Nanobody variants against a bacterial NIPSNAP domain-containing protein

The target is a bacterial NIPSNAP domain-containing protein: MPTVQLRRYEIEDGQMDVFLPYWKKLIEQREKFGFRVVFAYVDETNNDIVWAVEHDGDFAAAEAEYFHSSERAAALIGAPLVMKGIKVGMASRVV

The starting nanobody, numbered sequentially along its chain: QWQLVESGGGLVQAGGSLRLSCTASGFIYITEFEGWYRQTAGNEREWVALILPSGVTLYADSVKGRFTISRDNAKNTVYLQMNSLKPEDTAVYYCTALVQYKRNYLRQYWGQGTPVTVSS

Predicted starting complex, target first:
């Protein structure tokens, strides 16, 4: 069974549409390292983006490789820092 | 309380140099990135430089070759060495970091800003 990680990004008021193109660029690079987006939603009530990624292999090793990658570095160029915070957790399916 | 404190700003002649410092309070310093942004009146903050945990550094085209970002982990301090300053570098400079605030929670922190004025 793949390892799944949940991520919640708290976004500054009125800045979601500035953030989403940047988030999509980062996701495209993360996927090159064996990650697959399970779901992604804007929580319109709380102005958050909630999403999950999975990986079939060694999640921690793949994540470290991505974090040190030139692909991630290139996607961070010009980043609009409109996040207040990020919550990350590991997940198990229940339904 | 976790906080970022900038220093090193001021008035400098075109062609001159300044070194900005950004010191973080706290013993655990795990970040996804640290960096510098700047802002002129009436404009949005613009990216200047980032440093990643790997040690990789990234720069805006407008400052590449003139500015250098570096980190001293023992002092929890990030530096921005600014050389060959131009009047268009005049701005309030803000440091920022995405910092592990709790075990599974990261928070974006910003300094209060340090003004830099480059006169011709």
């Amino acid at each position: 069974m793949p390892t799944v990680q949940l991520r919640r990004y708290e976004i500054e008021d009125g800045q979601m549409d500035v953030f989403l193109p940047y988030w999509k660029k980062l996701i495209e690079q993360r996927e090159k390292f064996g990650f697959r987006v399970v779901f992604a939603y804007v929580d319109e009530t709380n102005n958050d983006i909630v999403w999950a990624v999975e990986h079939d292999g060694d999640f921690a090793a793949a994540e470290a490789e991505y974090f040190h990658s030139s692909e991630r570095a290139a996607a961070l160029i010009g980043a609009p820092l409109v996040m207040k915070g990020i919550k990350v957790g590991m997940a198990s399916r229940v339904v | 309380q976790w906080q970022l404190v900038e220093s090193g700003g001021g008035l400098v002649q075109a062609g001159g140099s300044l070194r900005l410092s950004c010191t973080a309070s706290g013993f655990i310093y795990i970040t996804e990135f640290e960096g510098w942004y700047r802002q002129t009146a009436g404009n949005e903050r613009e990216w200047v430089a980032l440093i990643l945990p790997s040690g990789v550094t990234l720069y805006a085209d407008s400052v590449k070759g003139r500015f250098t970002i570096s980190r001293d982990n023992a002092k929890n301090t990030v530096y921005l060495q600014m050389n060959s300053l131009k009047p268009e570098d005049t701005a309030v400079y803000y440091c920022t970091a995405l910092v592990q605030y709790k075990r599974n929670y990261l928070r974006q922190y910003w300094g209060q800003g340090t003004p830099v004025t480059v006169s011709s």

All structures and binding outcomes here are computed predictions rather than measurements.

The first mutant combines p.Glu32Leu and p.Asn104Gly. The binder's Glu32, in CDR1, forms salt bridges with target Arg7 and Arg72, while Asn104, in CDR3, shares a backbone hydrogen bond with target Val88. The predicted binding call is a loss. No reliable pose emerges. Removing the charge beside two arginines is a plausible cause, though neither mutation is isolated.

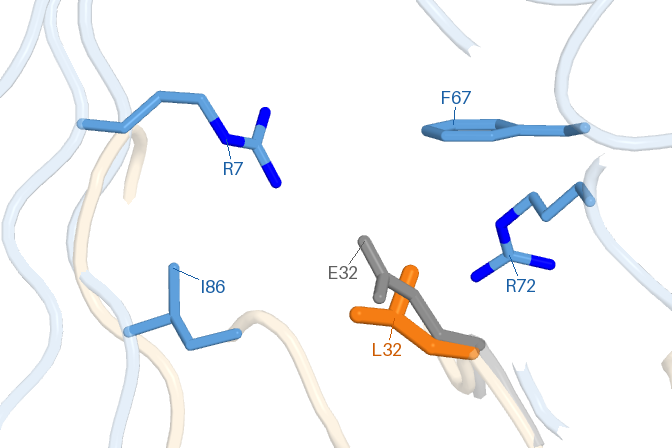
Mutation p.Glu32Leu is overlaid on the earlier pose, old side chain gray and new orange, with target Arg7, Phe67, Arg72 and Ile86 blue. Here and below, any dashes link polar atoms that lie close in one sampled model; the text goes by what most predictions agree on, which may be fewer bonds.

Next come p.Tyr105Trp and p.Arg107Tyr in CDR3. Tyr105 hydrogen-bonds to target Glu10 and lies against Glu10, Ile86 and Lys87; Arg107 grazes target Lys84 and Gly85. Grafting both onto the running best greatly loosens its predicted grip. The binder's placement is uncertain. The larger indole may fit poorly, but either mutation could be responsible.

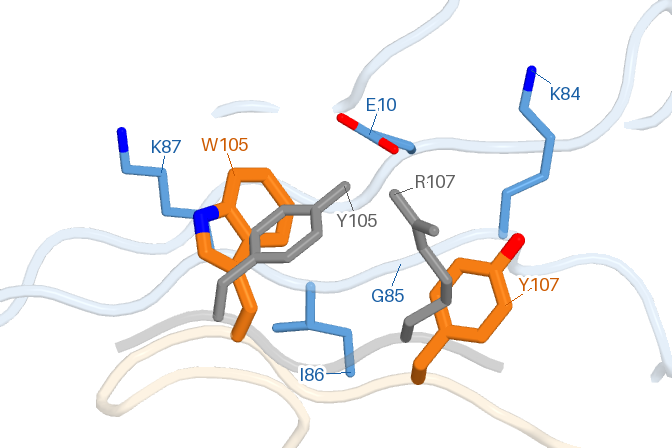
Mutations p.Tyr105Trp and p.Arg107Tyr appear with target Glu10 and Lys84 through Lys87.

Mutation p.Leu106Ile alters a CDR3 residue whose backbone hydrogen-bonds to that of target Ile86. Against the target, it makes for a far worse predicted binder. No dependable contacts can be read, but branching next to the backbone may crowd the pairing with the target's strand.

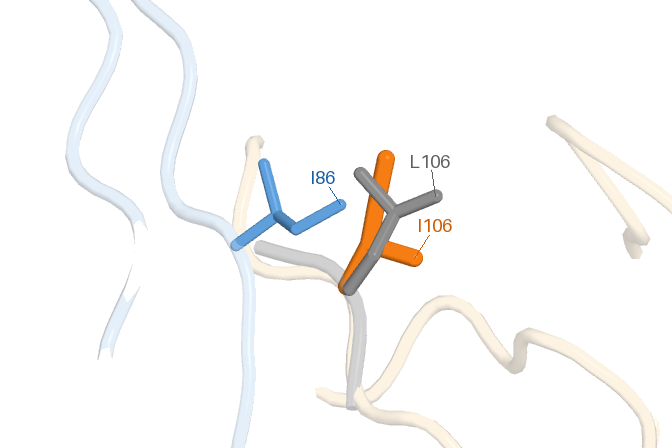
Mutation p.Leu106Ile appears beside target Ile86.

In CDR2, p.Leu58Asn replaces a leucine resting on Ala73 of a target helix. Introducing it is expected to lower binding. The pose is unresolved; a polar amide is probably a poor partner for alanine's methyl group.

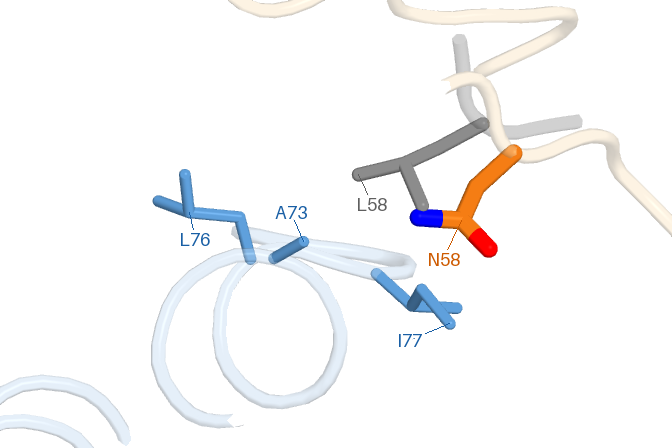
Mutation p.Leu58Asn appears with target Ala73, Leu76 and Ile77.

The pair p.Tyr105Asn and p.Arg107Met changes the tyrosine against target Glu10, Ile86 and Lys87, and the arginine skimming target Lys84 and Gly85. The computed call is a loss. No trustworthy complex results. Losing the aromatic ring may cost packing, although methionine's effect cannot be separated out.

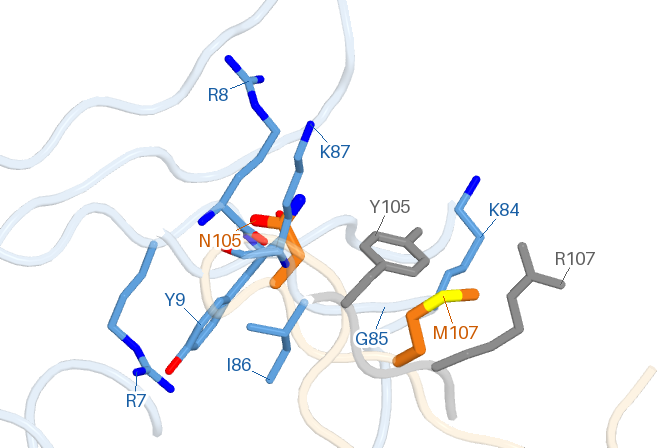
Mutations p.Tyr105Asn and p.Arg107Met are overlaid on the earlier pose, near target Arg7 through Tyr9 and Lys84 through Lys87.

In CDR1, p.Phe33Leu replaces a ring that contacts Leu81 in a target loop. Grafting it onto the running best greatly improves the predicted grip, and it is carried forward. Leu33 meets target Leu76 instead. Elsewhere, binder Gln108 gains contact with target Leu81, and binder Glu32 loses its bridge to target Arg7. The smaller hydrophobic side chain may let the binder settle better against the helix.

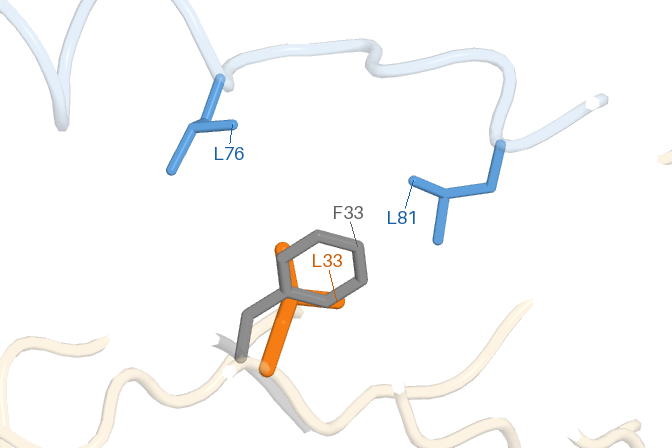
Mutation p.Phe33Leu appears with target Leu76 and Leu81.

On this background, p.Leu106Tyr changes a leucine that both touches target Ile86 and bonds to its backbone. It makes for an essentially unchanged predicted binder and is not kept. Tyr106 preserves both interactions, while binder Gln108 loses contact with target Leu81. The position seems to have room for a ring, perhaps because its hydrogen bond uses only the main chain.

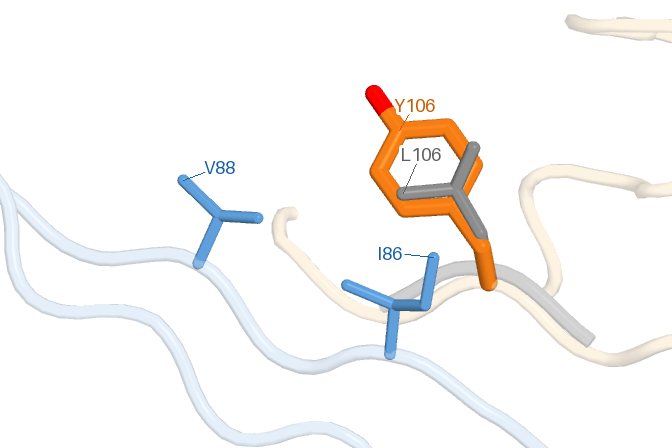
Mutation p.Leu106Tyr appears with target Ile86 and Val88.

The next mutant joins p.Leu33Ile with p.Val56Phe. Binder Leu33 sits against target Leu76, and Val56, in CDR2, only brushes target Ala73. Introducing both is predicted to lower binding sharply. No convincing pose remains. Isoleucine's different branching or the added bulk at 56 could disturb the fit along the helix.

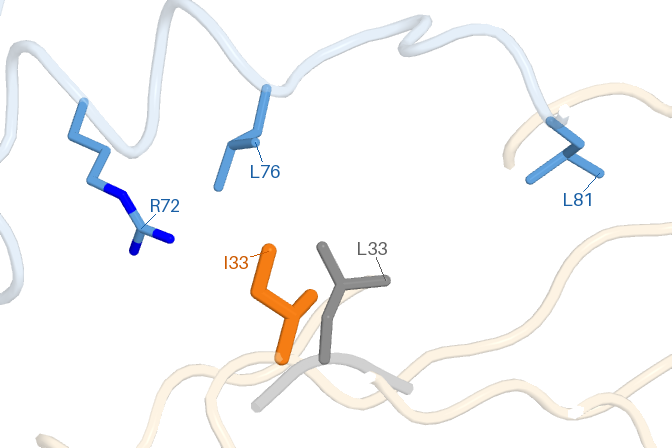
Mutation p.Leu33Ile appears with target Arg72, Leu76 and Leu81.

Mutation p.Tyr105Asp replaces the binder tyrosine that bonds to target Glu10 and leans on Ile86 and Lys87. The predicted call is a large loss. New contacts are uncertain, but aspartate removes the ring and may bring a repelling charge near Glu10.

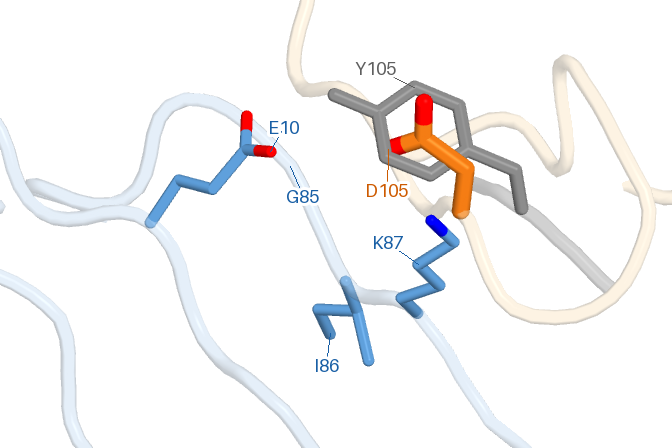
Mutation p.Tyr105Asp is overlaid on the earlier pose, near target Glu10, Ile86 and Lys87.

Mutation p.Tyr105Lys puts a positive charge in place of that same tyrosine against target Glu10, Ile86 and Lys87. Grafting it onto the running best greatly loosens the modelled grip, leaving no clear pose. Since both charges fare badly, tyrosine's shape probably matters more than charge matching.

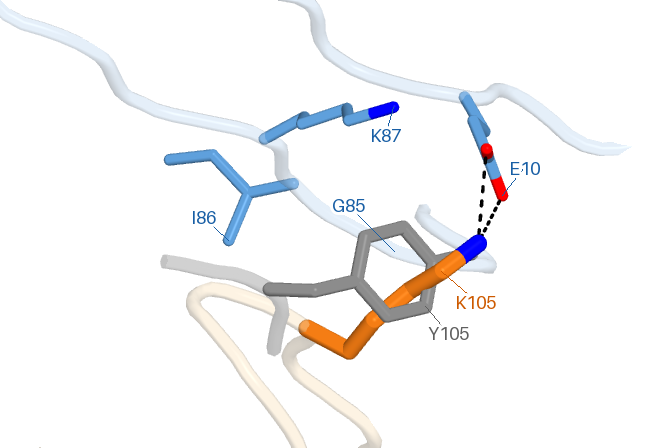
Mutation p.Tyr105Lys appears with target Glu10, Ile86 and Lys87.

Next are p.Leu58His and p.Thr96Asp. Binder Leu58 now rests on target Leu76, and Thr96, in CDR3, scarcely reaches target Leu81. Together they make for a far worse predicted binder. The docking is unreliable. Both bring more polar groups toward target leucines, a likely penalty that fits the earlier asparagine result at 58.

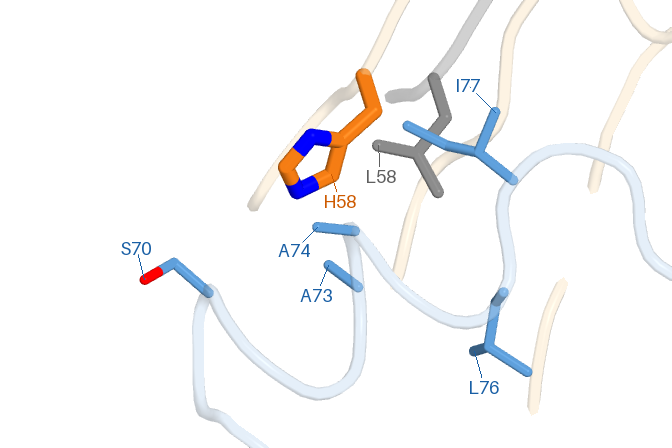
Mutation p.Leu58His appears with target Ala73, Leu76 and Ile77.

Mutations p.Asn104Gly and p.Leu106Trp alter two CDR3 residues that pair with the backbone of target Val88 and Ile86 respectively, with Leu106 also nestling against Ile86. Introducing them raises predicted binding, and both join the running best. Those contacts persist, and binder Leu98 regains contact with target Ile86. Binder Tyr105 gives up target Glu10 and Ile86, keeping Lys87. Glycine may ease the loop's turn, or tryptophan may bury more surface; this mutant cannot distinguish the two.

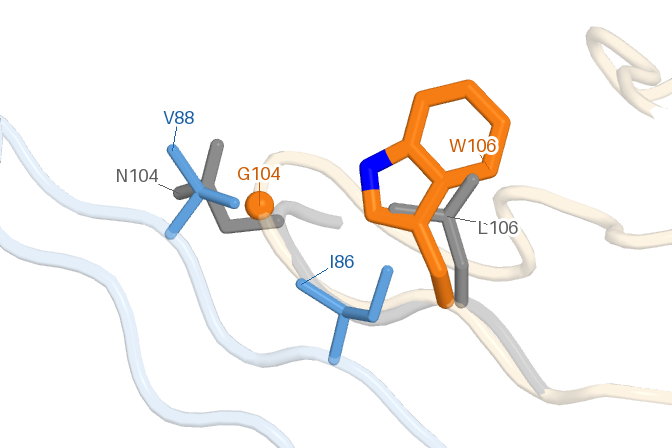
Mutations p.Asn104Gly and p.Leu106Trp appear with target Ile86 and Val88.

The pair p.Glu32Val and p.Ser54Asn replaces the glutamate bridging to target Arg72 and a CDR2 serine lightly touching target His68. The computed call is a large loss. No settled pose emerges. As with leucine at 32, the missing salt bridge is a likely cause, though a second mutation again clouds the reading.

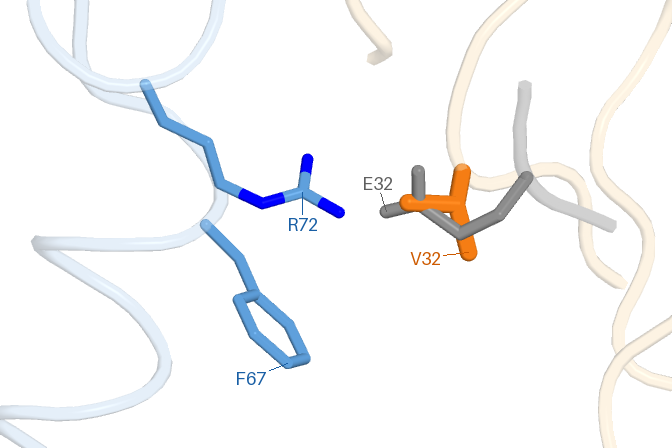
Mutation p.Glu32Val appears with target Phe67 and Arg72.

Mutation p.Glu32Asp shortens the same binder side chain that pairs with target Arg72. Grafting it onto the running best improves the predicted grip, and it is kept. Asp32 retains the bridge, while binder Leu98 loses contact with target Ile86. The shorter acid may hold its charge in place at a smaller cost in flexibility, but the contacts alone do not explain the gain.

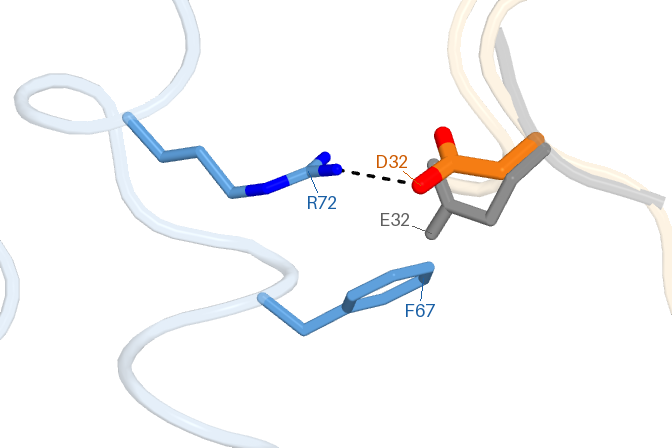
Mutation p.Glu32Asp appears with target Phe67 and Arg72.

In CDR3, p.Tyr105Asp comes with p.Gln108Glu. Tyr105 lies along target Lys87, and Gln108 shares a backbone hydrogen bond with target Lys84. Against the target, the pair makes for a far worse predicted binder, with no credible pose. The nearby lysines apparently do not compensate for these acids. Aspartate at 105 is already costly alone, so the effect of Glu108 remains unknown.

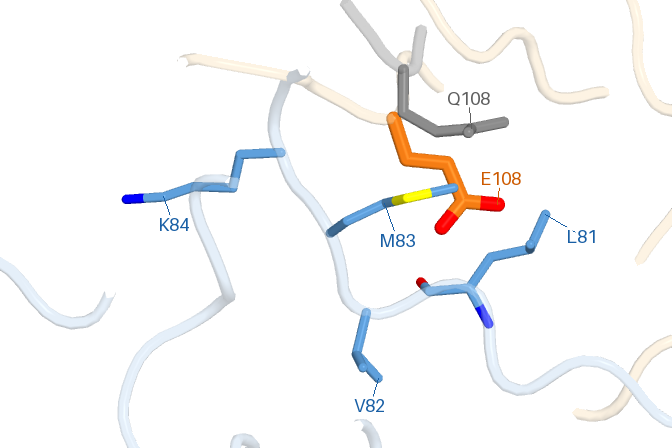
Mutation p.Gln108Glu is overlaid on the earlier pose, near target Leu81 through Lys84.

Mutation p.Trp106Leu restores leucine where the binder's tryptophan touches target Ile86 and bonds to its backbone. Introducing it leaves predicted binding about the same, so the running best keeps Trp106. Leucine makes both contacts too, which suggests that the earlier paired gain owes more to Gly104 than to tryptophan.

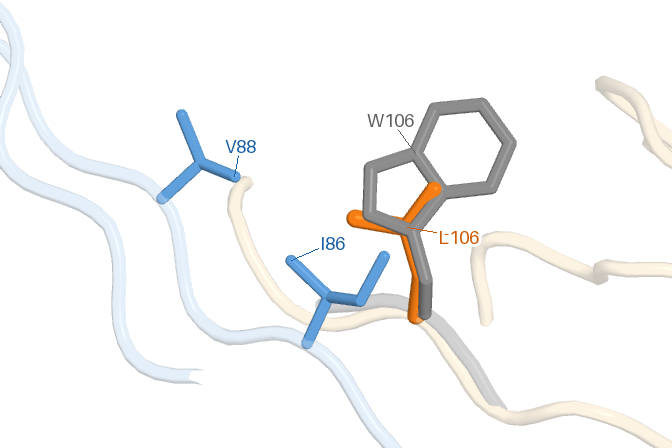
Mutation p.Trp106Leu appears with target Ile86 and Val88.

The best design overall carries p.Glu32Asp, p.Phe33Leu, p.Asn104Gly and p.Leu106Trp. It has a confidently modelled interface and is predicted to bind far better than the start.

Its sequence is: QWQLVESGGGLVQAGGSLRLSCTASGFIYITDLEGWYRQTAGNEREWVALILPSGVTLYADSVKGRFTISRDNAKNTVYLQMNSLKPEDTAVYYCTALVQYKRGYWRQYWGQGTPVTVSS

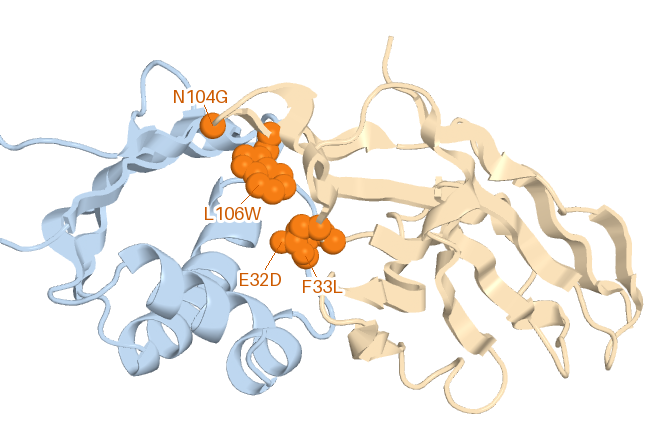
The final complex shows the target in pale blue and the binder in pale orange, with side chains that differ from the start as orange spheres.

The predictions favor a binder that engages the target's helical surface, loop and strand together. On the helical surface, they favor an acid at binder position 32 facing target Arg72, preferably aspartate, with leucines at 33 and 58 against target Leu76 and, for 58, Ala73. Binder Leu52 shares that patch, while framework Tyr37, Trp47 and Trp110 cover the target loop from Ile77 to Leu81; substitutes for these four are untested.

Along the strand, the predictions favor backbone pairing from binder positions 104, 106 and 108 to target Val88, Ile86 and Lys84. Glycine appears to suit 104, tyrosine is preferred at 105, and leucine, tyrosine and tryptophan serve about equally at 106. They argue against isoleucine at 106, either charge at 105 and polar residues at 58. Less certainly, because the evidence comes from paired mutations, they also disfavor uncharged residues at 32 and isoleucine at 33.